Interviewer: The target is a SnoaL-like domain-containing protein from a Dehalococcoidia bacterium.

Target sequence: MESAALTIVASYIERVWNRGDSSAVTEFCANPYTRHDANQIRLMSHLEQLHRVESERAAGTATDGRSLHFETLLLSGDGQDITWVWNMTGPTGTALAKSSVPKEVVGEEIRICGIEVFRVADGRISDVWNSPPMAGHWG

Starting binder: SKEEKEFLEALAELANRLLKKPNEKKGINFLFRMYEAVKAYELGMEEGKEFTEEKIKKEVKELLKDVDLDEEDKKLLKIIADYVIKKISS

All structures and outcomes here are model predictions rather than experimental results.

Rate binder lysine 39 to leucine as positive, negative or null for affinity.

Designer: Negative, the prediction says. From the second helix, both side chains pack against target Cys113, Met134 and Trp138, so the contacts don't explain the loss.

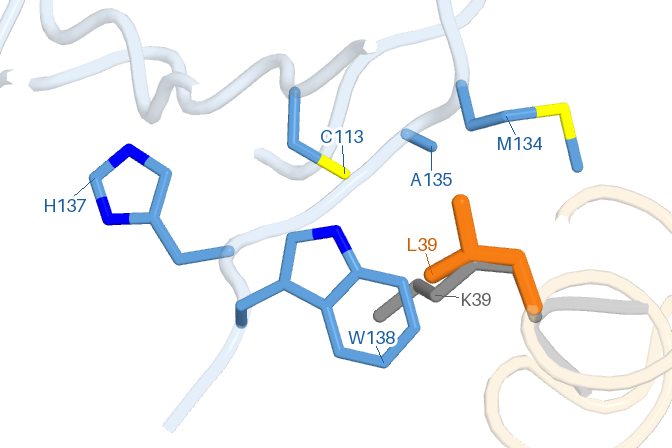
Lysine 39 to leucine near Cys113, Met134 and Trp138, with the old side chain gray, the new orange and target residues blue. The close-ups each come from a single predicted structure, whose polar contacts are dashed; the text follows the consensus of the predictions, so the two can differ.

Interviewer: How does the phenylalanine 32 to leucine variant compare with the working design?

Designer: It is predicted to bind far more weakly. Phe32, in the second helix, lies against target Ile115, Trp129, Asn130 and Ser131. Leucine yields no reliable complex, suggesting this patch needs a broad ring.

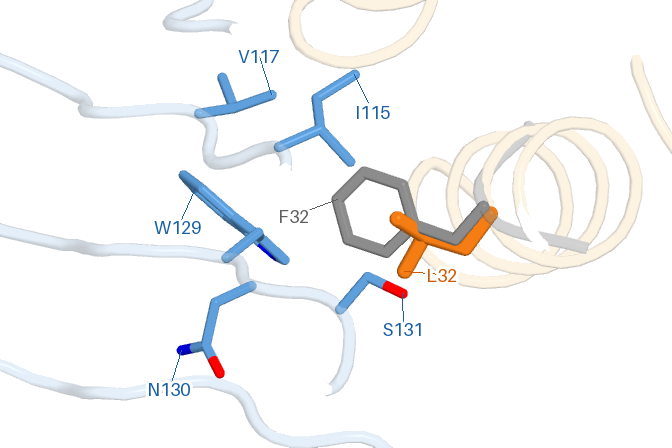
Phenylalanine 32 to leucine, overlaid on the earlier pose, near Ile115 and Trp129.

Interviewer: Is lysine 20 to aspartate a downgrade?

Designer: Yes, a predicted downgrade. Lys20, on the first helix, forms a salt bridge with target Asp78. Aspartate loses it and puts negative charge near target Asp81, which apparently outweighs new hydrogen bonds from binder Asn16.

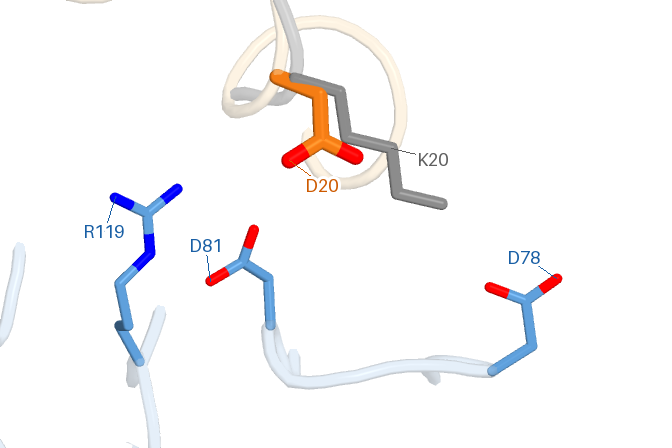
Lysine 20 to aspartate near Asp78 and Asp81.

Interviewer: Should alanine 15 to serine with leucine 19 to tyrosine go into affinity maturation?

Designer: No, the pair is expected to undermine binding badly. On the first helix, Ala15 grazes target Thr83 and Val117, while Leu19 packs against target Asp81, Val117 and Trp129. The variant has no convincing placement. Tyrosine may be too bulky, but either substitution could be responsible.

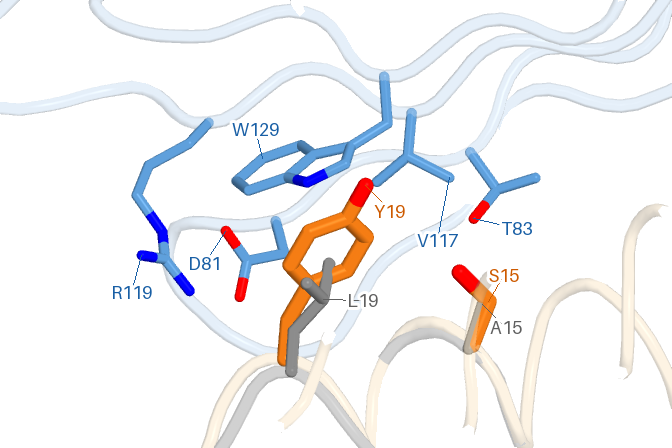
Leucine 19 to tyrosine and alanine 15 to serine, overlaid on the earlier pose, near Thr83, Val117 and Trp129.

Interviewer: Does leucine 8 to tryptophan with alanine 12 to serine hold the target more firmly?

Designer: No, much less firmly in the model. The first helix sets Leu8 against target Val85 and Trp138, and Ala12 against target Leu74 and Thr83. The variant's docking is uncertain, perhaps because bulk or polarity disrupts this largely hydrophobic patch.

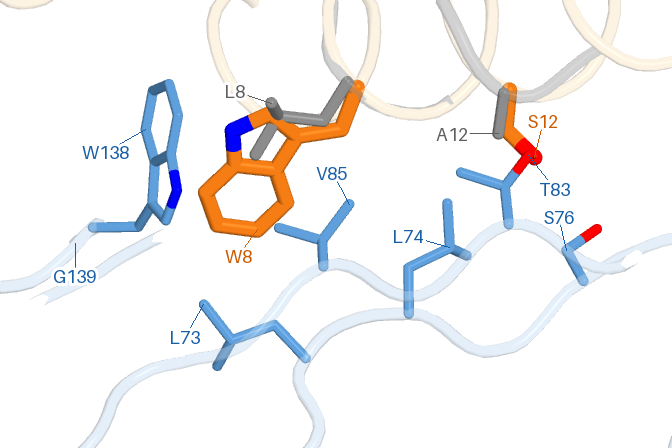
Leucine 8 to tryptophan and alanine 12 to serine near Leu74, Thr83, Val85 and Trp138.

Interviewer: Label tyrosine 35 to glutamine: beneficial, detrimental or neutral?

Designer: Neutral, as computed. Tyr35, in the second helix, hydrogen-bonds to target Trp138 and the Gly114 backbone. Glutamine bonds to target Ser131 instead, keeps packing against Ile115 and Trp138, and reaches Met134. The new contacts seem to compensate.

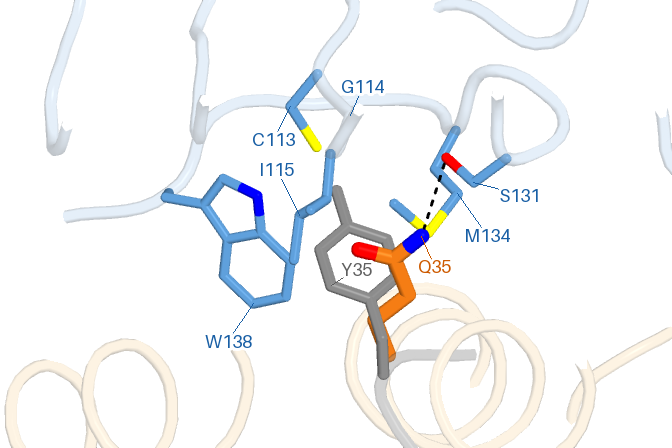
Tyrosine 35 to glutamine near Gly114, Ser131 and Trp138.

Interviewer: How would you rate glutamate 4 to aspartate?

Designer: Negative for predicted affinity. Early in the first helix, Glu4 rests against target Trp138 and hydrogen-bonds to the Gly139 backbone. Aspartate keeps the charge but makes no lasting contact, probably because it is one carbon shorter.

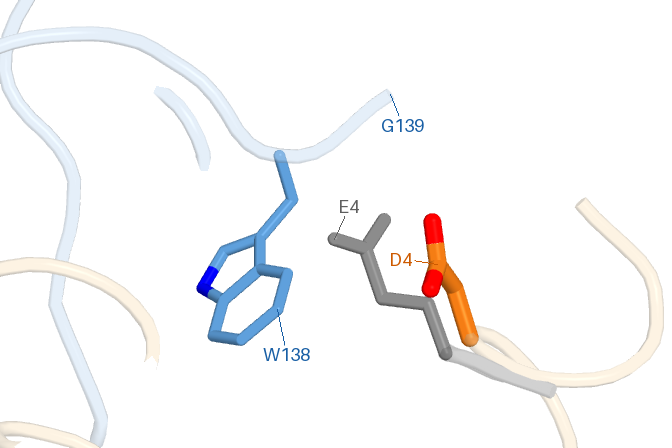
Glutamate 4 to aspartate near Trp138 and Gly139.

Interviewer: Describe how the leucine 43 to asparagine variant binds.

Designer: Far more tightly in the prediction, so it becomes the working design. At the second helix's end, Leu43 only packs against target Ala135. Asparagine keeps that contact and hydrogen-bonds to the same residue's backbone, plausibly satisfying an exposed polar group in the loop.

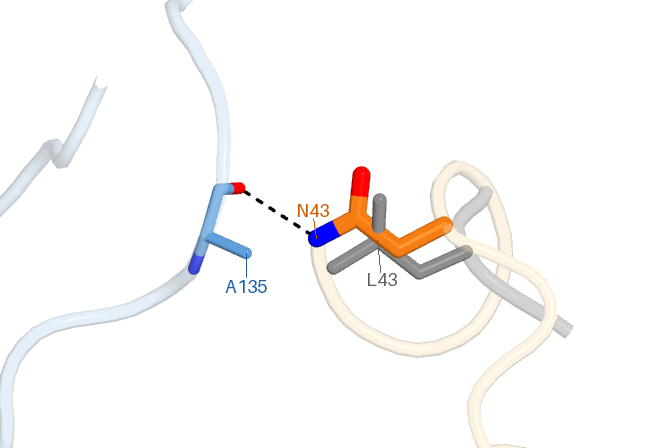
Leucine 43 to asparagine beside Ala135.

Interviewer: Should glutamate 4 to tyrosine with glutamate 36 to leucine count as a downgrade?

Designer: Yes, a large predicted one, with no dependable binding arrangement. The pair removes the side chains that hydrogen-bond to target Gly139 and Ser131, respectively. Aspartate already shows position 4 to be sensitive, but these effects can't be separated.

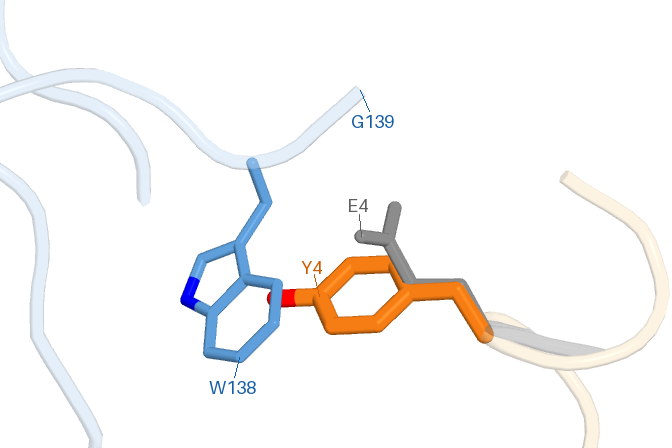
Glutamate 4 to tyrosine, overlaid on the earlier pose, near Trp138 and Gly139.

Interviewer: Does leucine 19 to methionine belong in affinity maturation?

Designer: Yes, it is predicted to boost binding and joins the working design. Methionine keeps the packing against target Asp81, Val117 and Trp129, and the backbone hydrogen bond to target Arg119. Binder Met45 gains target Pro102, while binder Leu8 loses target Val85. A flexible chain may fit better, though the contacts give no clear reason.

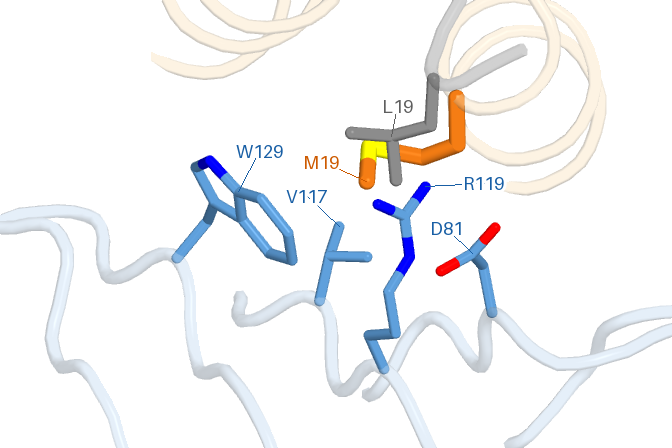
Leucine 19 to methionine near Asp81, Val117, Arg119 and Trp129.

Interviewer: I'm curious whether alanine 12 to tyrosine leaves the target bound more firmly.

Designer: No, less firmly, as modelled. Ala12 sits against target Thr83, whereas tyrosine meets target Ser55, Glu56, Ala59, Ala95 and Leu96 in a different binding orientation. The ring probably cannot fit the original site.

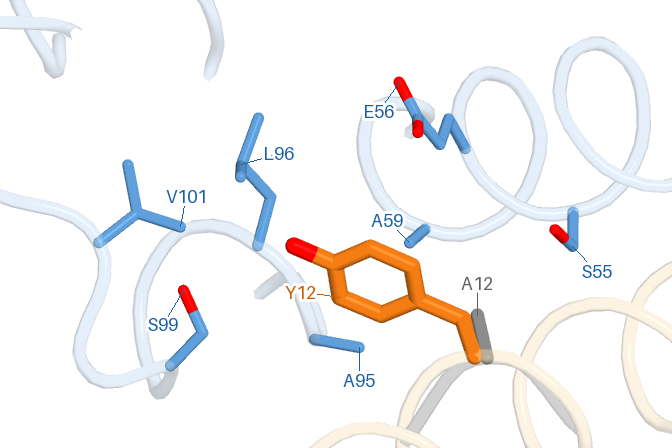
Alanine 12 to tyrosine, with the old binder overlaid on the new pose, near Ser55, Glu56 and Leu96.

Interviewer: Choose a label for methionine 19 to histidine with glutamate 36 to valine.

Designer: Strongly detrimental, by prediction. Met19 packs against target Val117 and Trp129, and Glu36 now against target Met134. The variant finds no credible pose. Histidine is more polar and valine is poor in helices, so either could contribute.

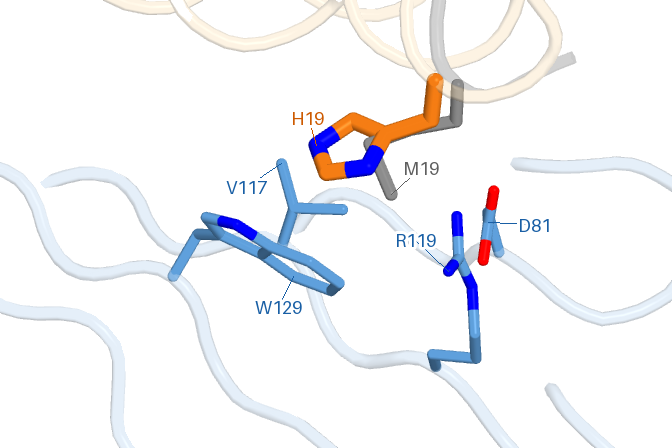
Methionine 19 to histidine near Val117, Arg119 and Trp129.

Interviewer: And your rating for methionine 19 to lysine?

Designer: Strongly negative for computed affinity. Lysine keeps methionine's packing partners but loses the hydrogen bond to target Arg119 and brings positive charge near it. Repulsion is a likely cause, despite a new salt bridge between that arginine and binder Glu24.

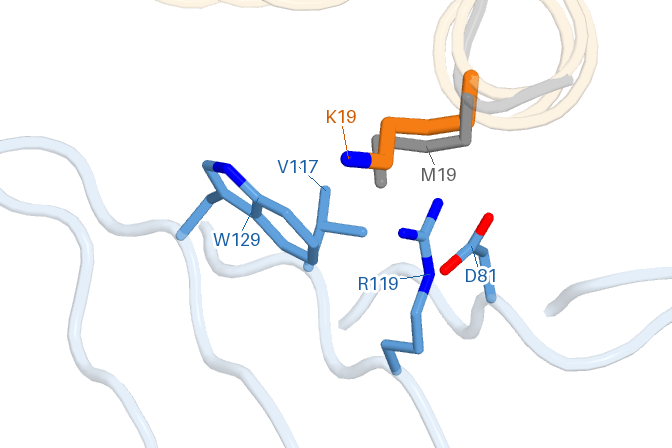
Methionine 19 to lysine near Asp81, Arg119 and Trp129.

Interviewer: How does the lysine 20 to isoleucine variant bind?

Designer: Far more weakly, the model suggests, with no trustworthy pose. Like aspartate, isoleucine cannot form the salt bridge with target Asp78, so the positive charge itself appears to matter.

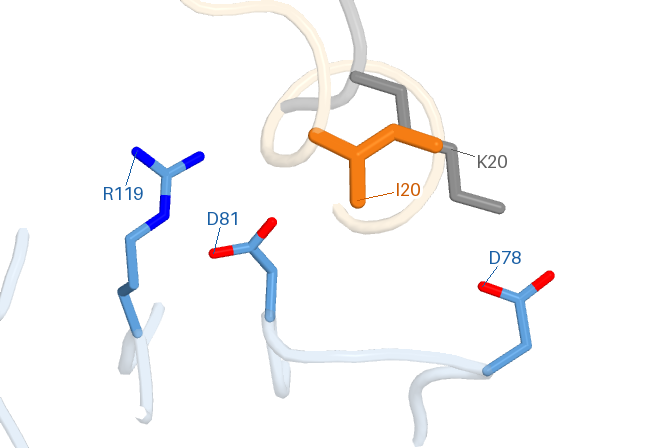
Lysine 20 to isoleucine, overlaid on the earlier pose, near Asp78 and Asp81.

Interviewer: Is glutamate 24 to phenylalanine with glutamate 36 to methionine a downgrade?

Designer: No, a predicted upgrade, and both enter the working design. On the second helix, Phe24 packs against target Trp129, which glutamate only brushed, and Met36 meets target Pro132 instead of Met134. Binder Asn16 gains hydrogen bonds to target Ser76 and Thr83, while binder Tyr35 loses those to target Gly114 and Trp138. Added hydrophobic contact may help, but neither substitution can claim the credit alone.

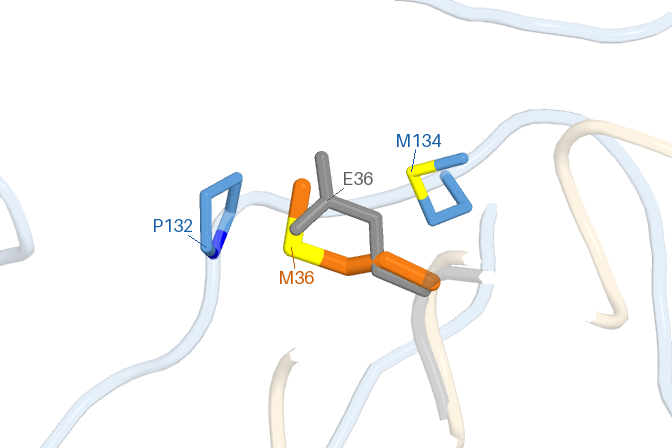
Glutamate 36 to methionine near Pro132 and Met134.

Interviewer: Should alanine 12 to valine go into affinity maturation?

Designer: It's optional; predicted binding is about the same, so alanine stays. Valine keeps target Thr83 and adds Leu74, but binder Leu8 loses target Val85. There seems to be room for modest growth, without reward.

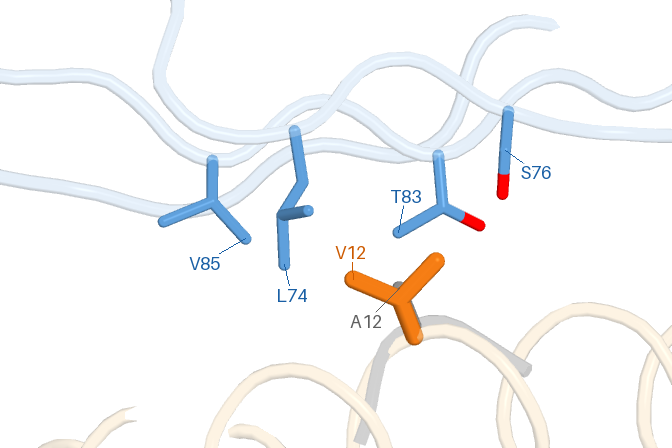
Alanine 12 to valine near Leu74, Thr83 and Val85.

Interviewer: Is the target held more firmly with glutamate 9 to leucine?

Designer: No, about as firmly in the model, so glutamate stays. Either side chain reaches from the first helix to target Leu74, suggesting that this contact doesn't depend on charge.

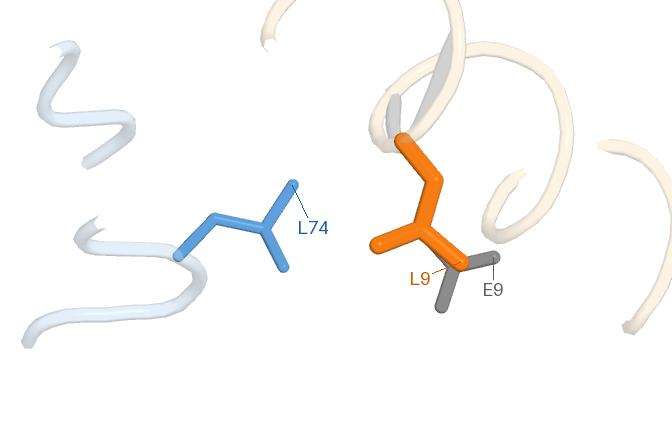
Glutamate 9 to leucine beside Leu74.

Interviewer: Which label fits lysine 39 to asparagine?

Designer: Detrimental, by a wide predicted margin. Lys39 now hydrogen-bonds to the target's His137 backbone. Asparagine keeps target Met134 and Trp138 but loses that bond and Cys113, and binder Tyr35 loses two backbone partners while gaining one. Since leucine also fares worse, lysine's length and charged tip may both matter.

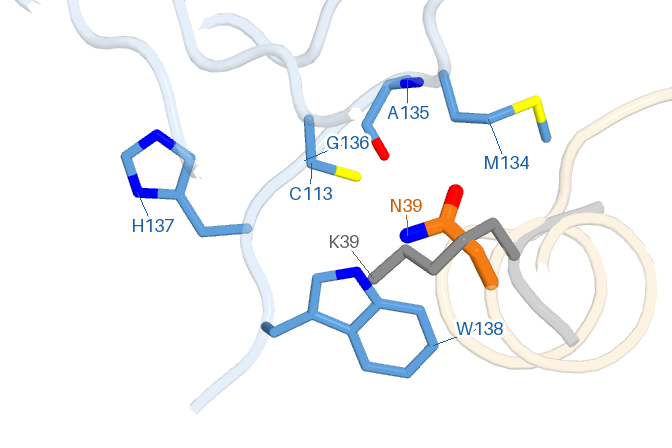
Lysine 39 to asparagine near Cys113, Met134, His137 and Trp138.

Interviewer: Which design comes out best overall?

Designer: The one carrying Met19, Phe24, Met36 and Asn43. It has a confidently modelled interface and is predicted to bind far better than the start.

Its sequence: SKEEKEFLEALAELANRLMKKPNFKKGINFLFRMYMAVKAYENGMEEGKEFTEEKIKKEVKELLKDVDLDEEDKKLLKIIADYVIKKISS

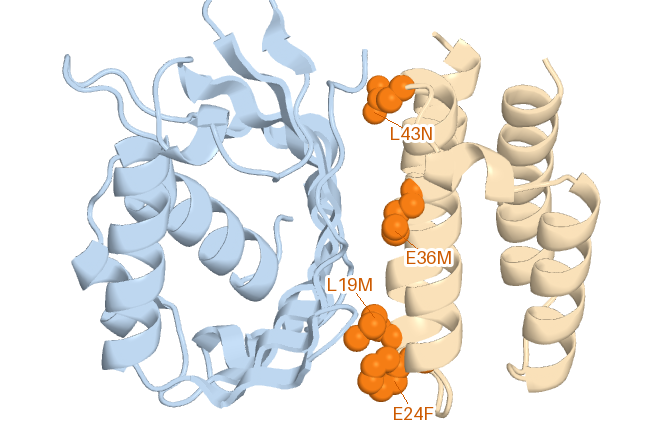
The final complex, with the target pale blue, the binder pale orange and side chains that differ from the start as orange spheres.

Interviewer: What does this target want from a binder?

Designer: The predictions favor hydrophobic packing across its strands and polar contacts with its loops. Around target Trp129, they favor a ring at binder position 32 and a flexible, uncharged chain at 19, with Phe24 and Met36 supported only as a pair. Along the target's 134 to 139 loop, they favor the reach of binder Glu4 and Lys39, and a backbone hydrogen bond from binder Asn43. Binder position 20 should stay positive, facing target Asp78, and position 12 small. Positions 9 and 35 tolerate leucine and glutamine, respectively. The predictions argue against shortening binder residues 4, 32 or 39, placing a large ring at 12, putting positive charge at 19, or removing it from 20.